The target was a LuxR family transcriptional regulator from Nocardioides, possibly a single domain of it, with the sequence: MAAAEPLTPTPQERAQVPDGVLRPSLSPRERDVLRQLARGATYADIAAHLYVSENTVKTHVSSLYAKLAVSRRSDALAVARTLQLL

The starting design was a 74-residue minibinder with the sequence: SFQAAVLARIDPELRGVFLWMTERRAGRAIRLYRRTGSARRAYRALRRQLVRAGYSRDNQAFIIRRFEELLRQQ

Structure prediction before any mutation:
């Protein structure tokens, strides 16, 4: 029976990623940094926006990249979109 | 197998990114092993990263087993 639309998750249900399996636990600061990276911000822009030093931004970026298993901004954004972290 | 069972529990849409991340994490640990000569240091660093990232115990074991497979090829 093809009345399986209730069996297909809605966009809202698909946005509910299960805890702990694939979605890395990002800190609030790491999320803030990720959002700014997605907007094309430089590290200086991020530092100014978040009222922190550029060194602090670099530390957050390093931690974020480690949690996403990436080493480049473009990979970080691609993974973040796939995992619905943005 | 254990590897197959872990993958079967992962949402099919996310299996690709999980495998991609697995290869990158295991590969990074292999590069640390190559630089230091220490499998123990590479294993500890990998496990610490997996805990920080919030992986379940089964997913951590999946990734560690992939690292161990790559170690045997060294």
């Amino acid at each position: 029976m093809a009345a399986a639309e209730p069996l297909t998750p809605t966009p809202q249900e698909r946005a509910q990623v299960p805890d702990g399996v694939l979605r890395p636990s990002l800190s609030p600061r790491e999320r803030d940094v990720l959002r700014q990276l997605a907007r094309g911000a430089t590290y200086a822009d991020i530092a100014a926006h978040l009222y922190v030093s550029e060194n602090t931004v670099k530390t957050h970026v390093s931690s974020l990249y480690a949690k996403l298993a990436v080493s480049r901004r473009s990979d970080a954004l691609a993974v973040a979109r796939t995992l619905q972290l943005l | 197998s254990f590897q197959a069972a872990v993958l079967a529990r992962i949402d099919p849409e996310l299996r690709g990114v999980f495998l991609w991340m697995t290869e990158r994490r295991a590969g990074r640990a292999i590069r640390l092993y190559r630089r230091t000569g220490s499998a123990r240091r590479a294993y500890r660093a990998l496990r610490r990263q997996l805990v920080r990232a919030g992986y379940s115990r089964d997913n951590q074991a999946f990734i560690i087993r992939r690292f161990e497979e790559l170690l045997r090829q060294q």

The site comprised a target loop running from Asp19 to Ser25, the helical residues Ala66 to Leu68, the following loop from Ala69 to Ser71, and a largely nonpolar helical surface bearing Val79, Thr82 and Leu83. The binder faced it mainly with its second and third helices. Each design carried one replacement and was compared with the reference, the best design up to that point. All structures, and all gains, losses and neutral effects, were computed rather than measured.

The L14E variant was predicted to bind the target about as well as the starting design. Leu14, in binder helix 2, lay against target Leu22, and glutamate kept that contact, presumably through its methylene groups. The binder shifted: its Arg28 reached target Ala69, while its Trp20, Met21 and Arg25 lost contacts with target Val70, Ala69 and Ala66, respectively. The replacement was not kept.

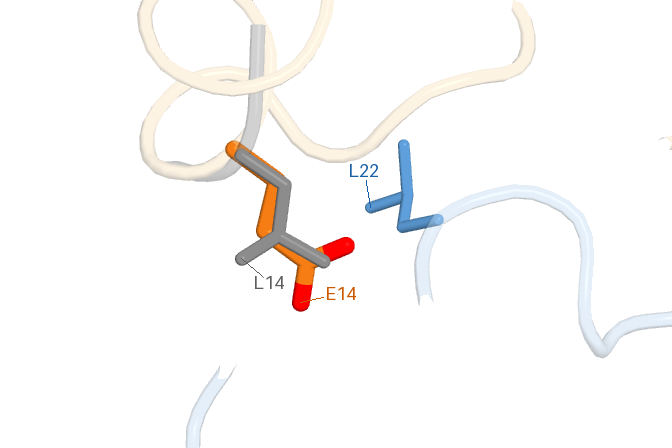
L14E near target Leu22, with the old binder laid onto the new pose (old side chain gray, new side chain orange, target residues blue). Dashes in these pictures mark polar contacts in a single prediction; the text counts only contacts that most of the models share.

Modelled engagement of the target by the G54Y variant waned sharply. Gly54, in the loop after binder helix 3, had only grazed target Gly20, and with tyrosine there the binder could not be placed reliably. The loop may have needed the small size or backbone freedom of glycine, which was retained.

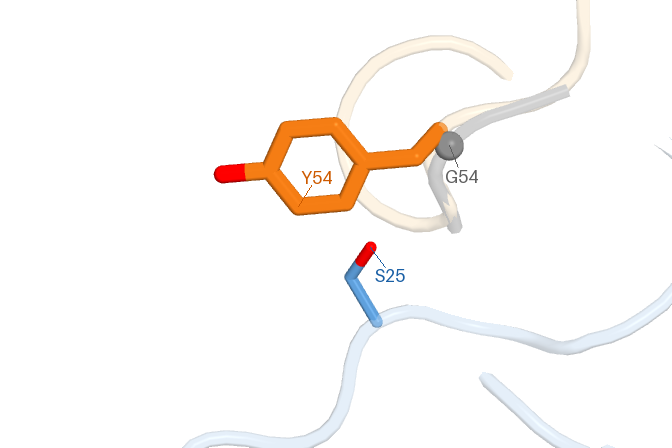
G54Y near target Ser25, with the variant laid onto the earlier design's pose.

The M21F variant's predicted affinity sank far below that of the reference. Met21, in binder helix 2, had rested on target Leu68 and Ala69, whereas the variant gave no dependable complex. Both side chains are nonpolar, which suggested that a flexible chain fitted this surface where a rigid ring could not.

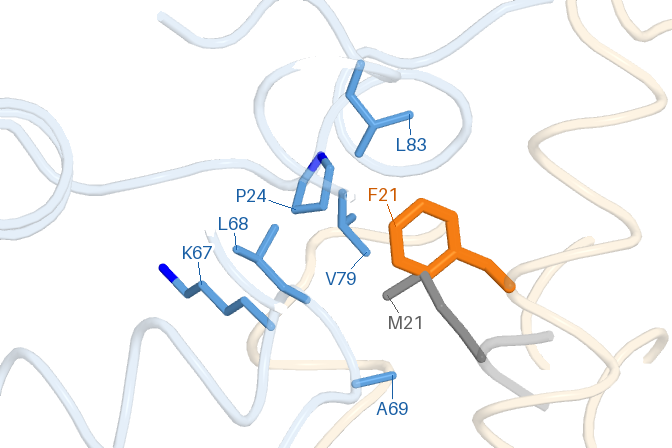
M21F among target Pro24, Lys67, Leu68, Ala69, Val79 and Leu83.

Following W20V, computed binding to the target was greatly reduced. The indole of Trp20, in binder helix 2, had covered target Val70 and Val79, and without it no well-defined binding mode emerged. Valine was probably too short to span this patch, and it is also less favorable in a helix. The starting design remained the reference.

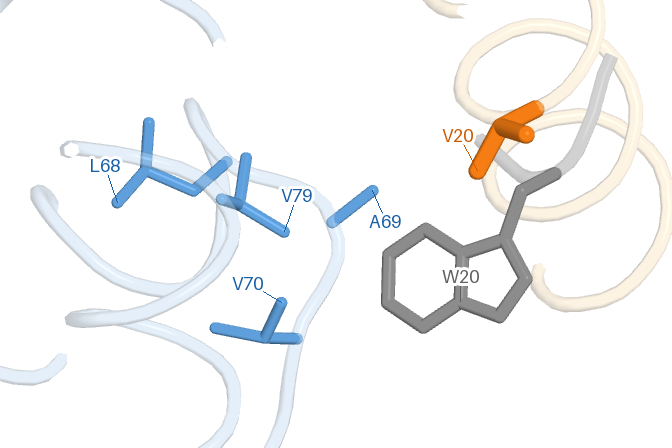
W20V beside target Leu68, Ala69, Val70 and Val79.

Benchmarked against the reference, the L14Q variant ranked higher for predicted binding. Like leucine, Gln14 contacted target Leu22, but it also reached Leu83 and formed a hydrogen bond to the backbone of Thr82. The binder moved, and its Arg52 lost a hydrogen bond to target Ser63. Unlike leucine or charged glutamate, glutamine can donate a side-chain hydrogen bond, which may explain its advantage. This design became the reference.

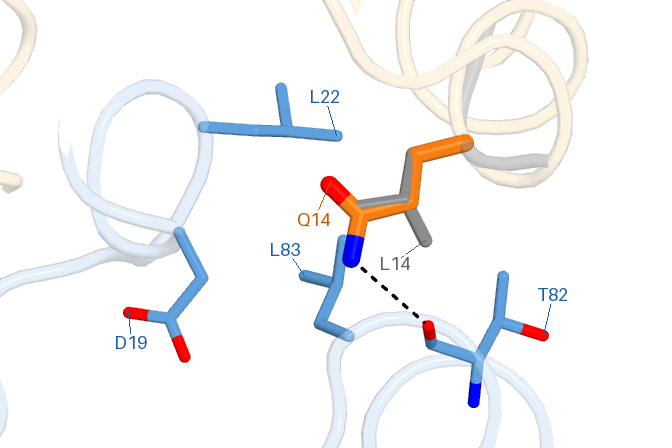
L14Q with target Asp19, Leu22, Thr82 and Leu83, the old binder laid onto the new pose.

The Y55F variant was predicted to bind about as well as the new reference. At this binder loop position either ring lay against target Leu22, and in the variant binder Trp20 also met target Ala69. The hydroxyl appeared to contribute little in this pose, and the replacement was not carried forward.

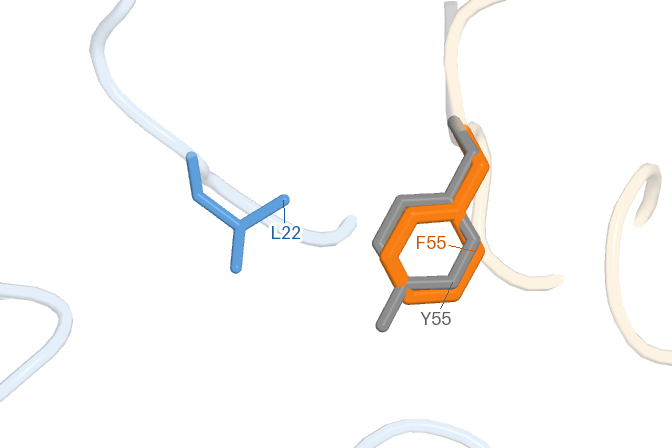
Y55F beside target Leu22.

Engagement of the target by the R24M variant fell steeply in the prediction. Arg24, in binder helix 2, had hydrogen-bonded to the backbone of target Ala69, which methionine merely brushed. Binder Arg52 regained its bond to target Ser63, but this evidently did not make up for removing a donor suited to exposed loop backbone. Arg24 was kept.

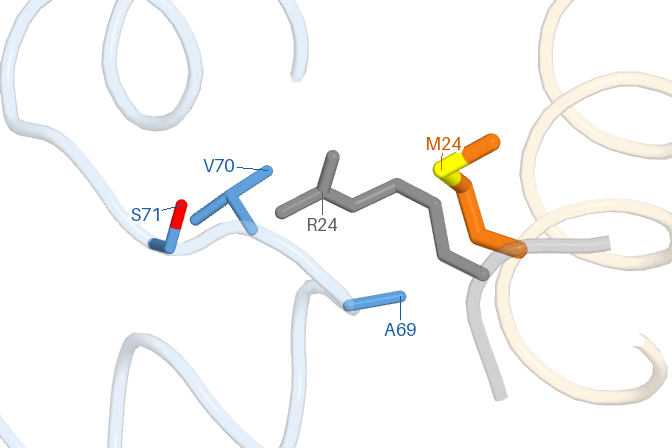
R24M next to target Ala69, Val70 and Ser71.

The G54A variant's expected affinity dropped below that of the reference. Binder Gly54 had lightly touched target Arg23 and Ser25, and alanine remained near Ser25 only. The neighboring binder Ala53 lost its contact with target Lys67, although binder Val17 and Arg52 gained contacts with target Val79 and Ser63, respectively. Even a methyl group seemed to disturb the end of helix 3.

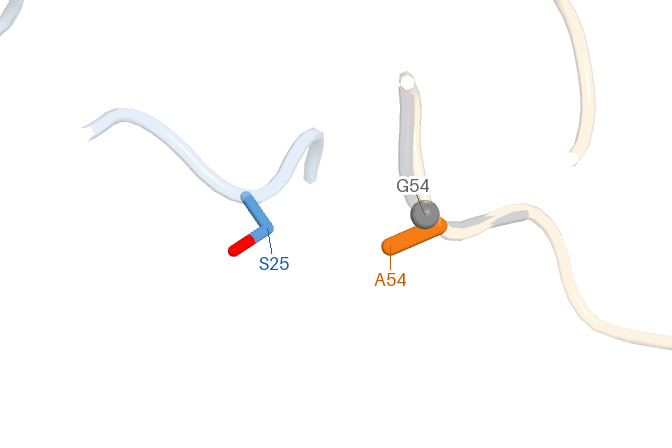
G54A near target Ser25.

Following G54S, predicted binding was reduced. Serine skimmed target Arg23, Pro24 and Ser25, but the backbone-to-backbone hydrogen bond between binder Ala53 and target Ser25 disappeared. As with alanine, the cost appeared at the adjacent residue, consistent with glycine permitting a local conformation that seated Ala53. Gly54 stayed in place.

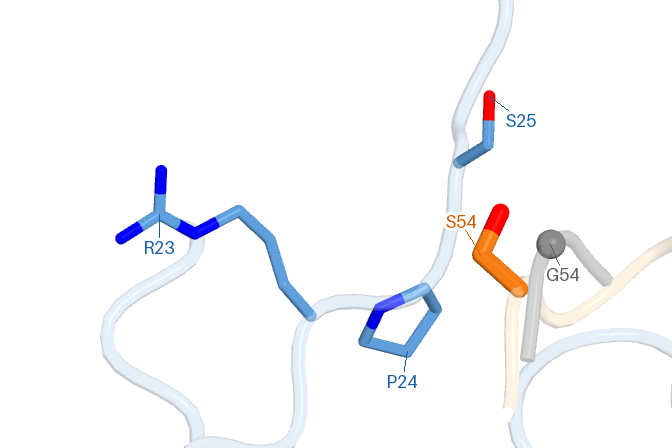
G54S alongside target Arg23, Pro24 and Ser25.

Compared with the reference, the R25K variant ranked lower for computed binding. Arg25, in binder helix 2, had leaned on target Ala69 and hydrogen-bonded to the backbone of Ala66 and Lys67. Lysine kept the Ala69 and Ala66 interactions but lost that with Lys67, while binder Trp20 gained contact with target Ala69. Positive charge alone was apparently insufficient, perhaps because a less fully bonded ammonium group repaid less of the cost of leaving water.

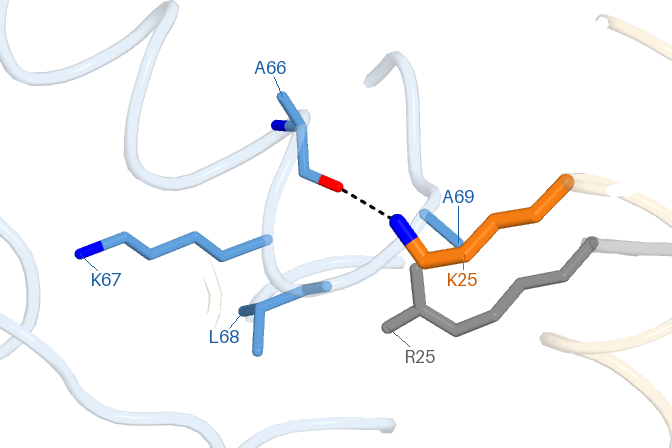
R25K with target Ala66, Lys67, Leu68 and Ala69.

The R25D variant was predicted to bind the target far worse. No reliable arrangement of the complex was found, so its contacts could not be compared with those of arginine. A short, negatively charged side chain was probably ill suited both to target Ala69 and to the backbone carbonyls of Ala66 and Lys67 at the end of their helix. Neither lysine nor aspartate was adopted.

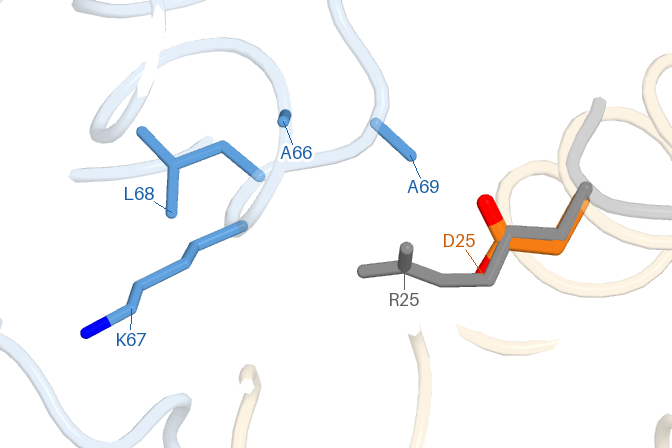
R25D near target Ala66 to Ala69, with the variant laid onto the earlier design's pose.

Computed engagement of the target by the R24Q variant weakened. Glutamine made only marginal contact with target Ala69 and did not reproduce the backbone hydrogen bond of binder Arg24. Although it can act as a donor, it was probably too short to do so here, and the reference was unchanged.

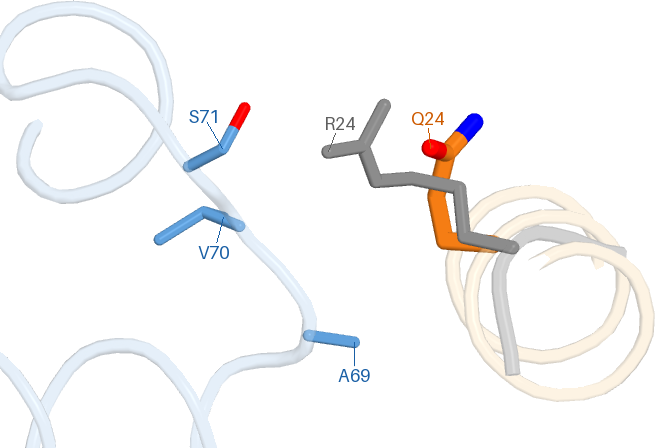
R24Q next to target Ala69, Val70 and Ser71.

The R9Q variant's modelled affinity fell below that of the reference. Arg9, in binder helix 1, had been peripheral, just grazing target Val17, and glutamine came only into glancing contact with target Asp19 and Gly20. Binder Arg52 recovered its hydrogen bond to target Ser63. These contacts did not explain the decrease, and Arg9 was retained.

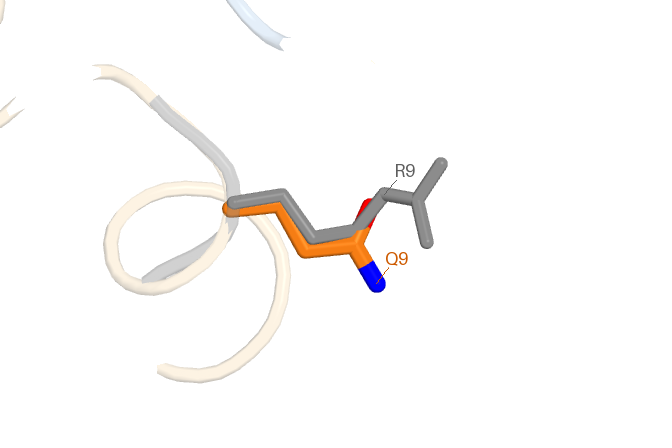
R9Q, with the old binder laid onto the new pose and no target residue close enough to be drawn.

Following R25M, predicted binding to the target was enhanced. Methionine gave up the hydrogen bonds to target Ala66 and Lys67 but stayed against Ala69. The binder settled into a new position in which its Met21 reached target Leu83, its Arg24 lay against target Ala69, and its Gln49 bonded to the backbone of target Ala66. A flexible, uncharged chain may have covered Ala69 without the desolvation cost of arginine, lysine or aspartate, while Gln49 took over part of the polar role. This design, which also carried L14Q, became the reference.

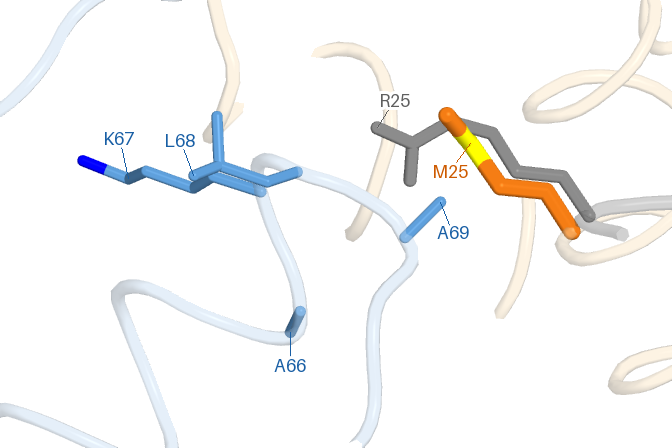
R25M with target Ala66, Lys67, Leu68 and Ala69.

Benchmarked against this reference, the R24H variant ranked far lower for predicted binding. Binder Arg24 had rested on target Ala69 and hydrogen-bonded to both its backbone and Ser71, whereas histidine scarcely reached Ala69. Together with the methionine and glutamine designs, this suggested a need for both the length and the donor groups of arginine.

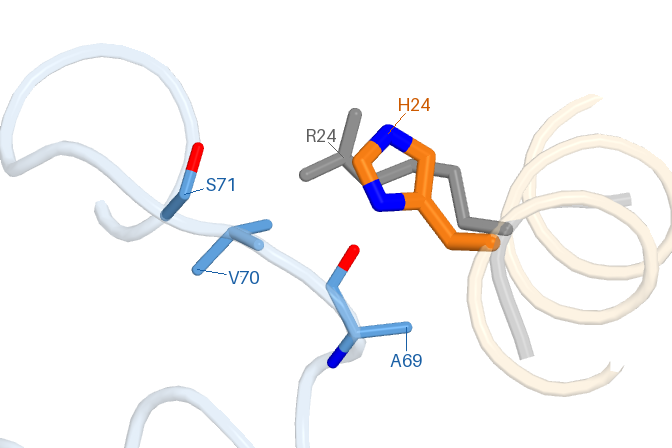
R24H next to target Ala69, Val70 and Ser71.

The A53W variant was predicted to bind the target much worse. Ala53, in binder helix 3, had sat against target Lys67, close enough to the target for a backbone-to-backbone hydrogen bond with Ser25. Tryptophan left the placement of the binder uncertain, probably because so close an approach had no room for an indole. The replacement was discarded.

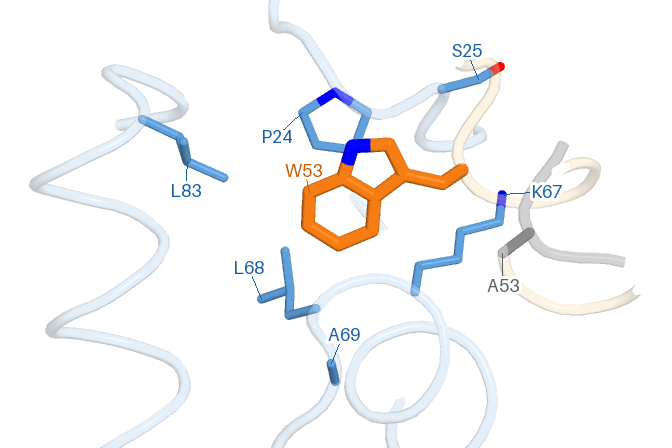
A53W among target Pro24, Ser25, Lys67, Leu68, Ala69 and Leu83.

The best design overall combined L14Q and R25M, ranked far above the start for predicted binding, and had a confidently modelled interface. Its sequence was: SFQAAVLARIDPEQRGVFLWMTERMAGRAIRLYRRTGSARRAYRALRRQLVRAGYSRDNQAFIIRRFEELLRQQ

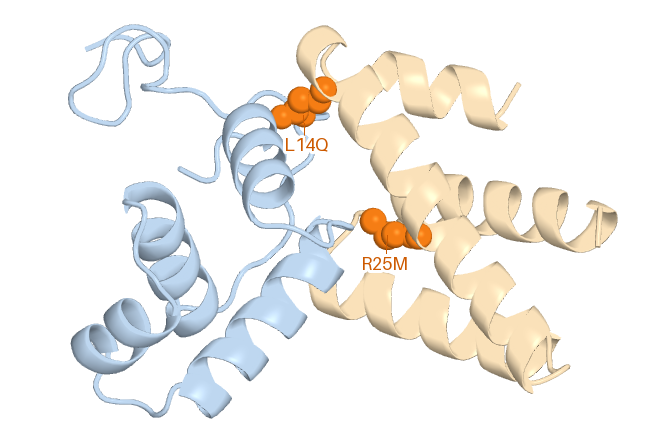
The final complex, with the target in pale blue, the binder in pale orange and the side chains that differ from the start as orange spheres.

Taken together, the predictions favored a binder whose second helix presented a nonpolar face flanked by hydrogen bonds to the target backbone. That face comprised a large aromatic at binder position 20, over target Val70 and Val79, and flexible methionines at position 21, over Leu68, Ala69 and Leu83, and at position 25, over Ala69. Binder Val17 and Phe18 extended it but were not varied. Glutamine was preferred at position 14, where in the final model it contacted target Val21, Leu22 and Leu83 and bonded to the backbone of Leu22 rather than Thr82. Arginine was preferred at position 24, reaching target Ala69 and Ser71, and also at position 9, for unclear reasons.

Near target Ser25, the predictions favored the small binder residues Ala53 and Gly54. Position 55 accepted either tyrosine or phenylalanine, although this was tested before the final pose, in which Tyr55 bonded to the backbone of target Lys67. They disfavored added bulk at positions 53 and 54, a rigid ring at 21, a small branched residue at 20, shorter side chains at 24, and lysine or especially aspartate at 25.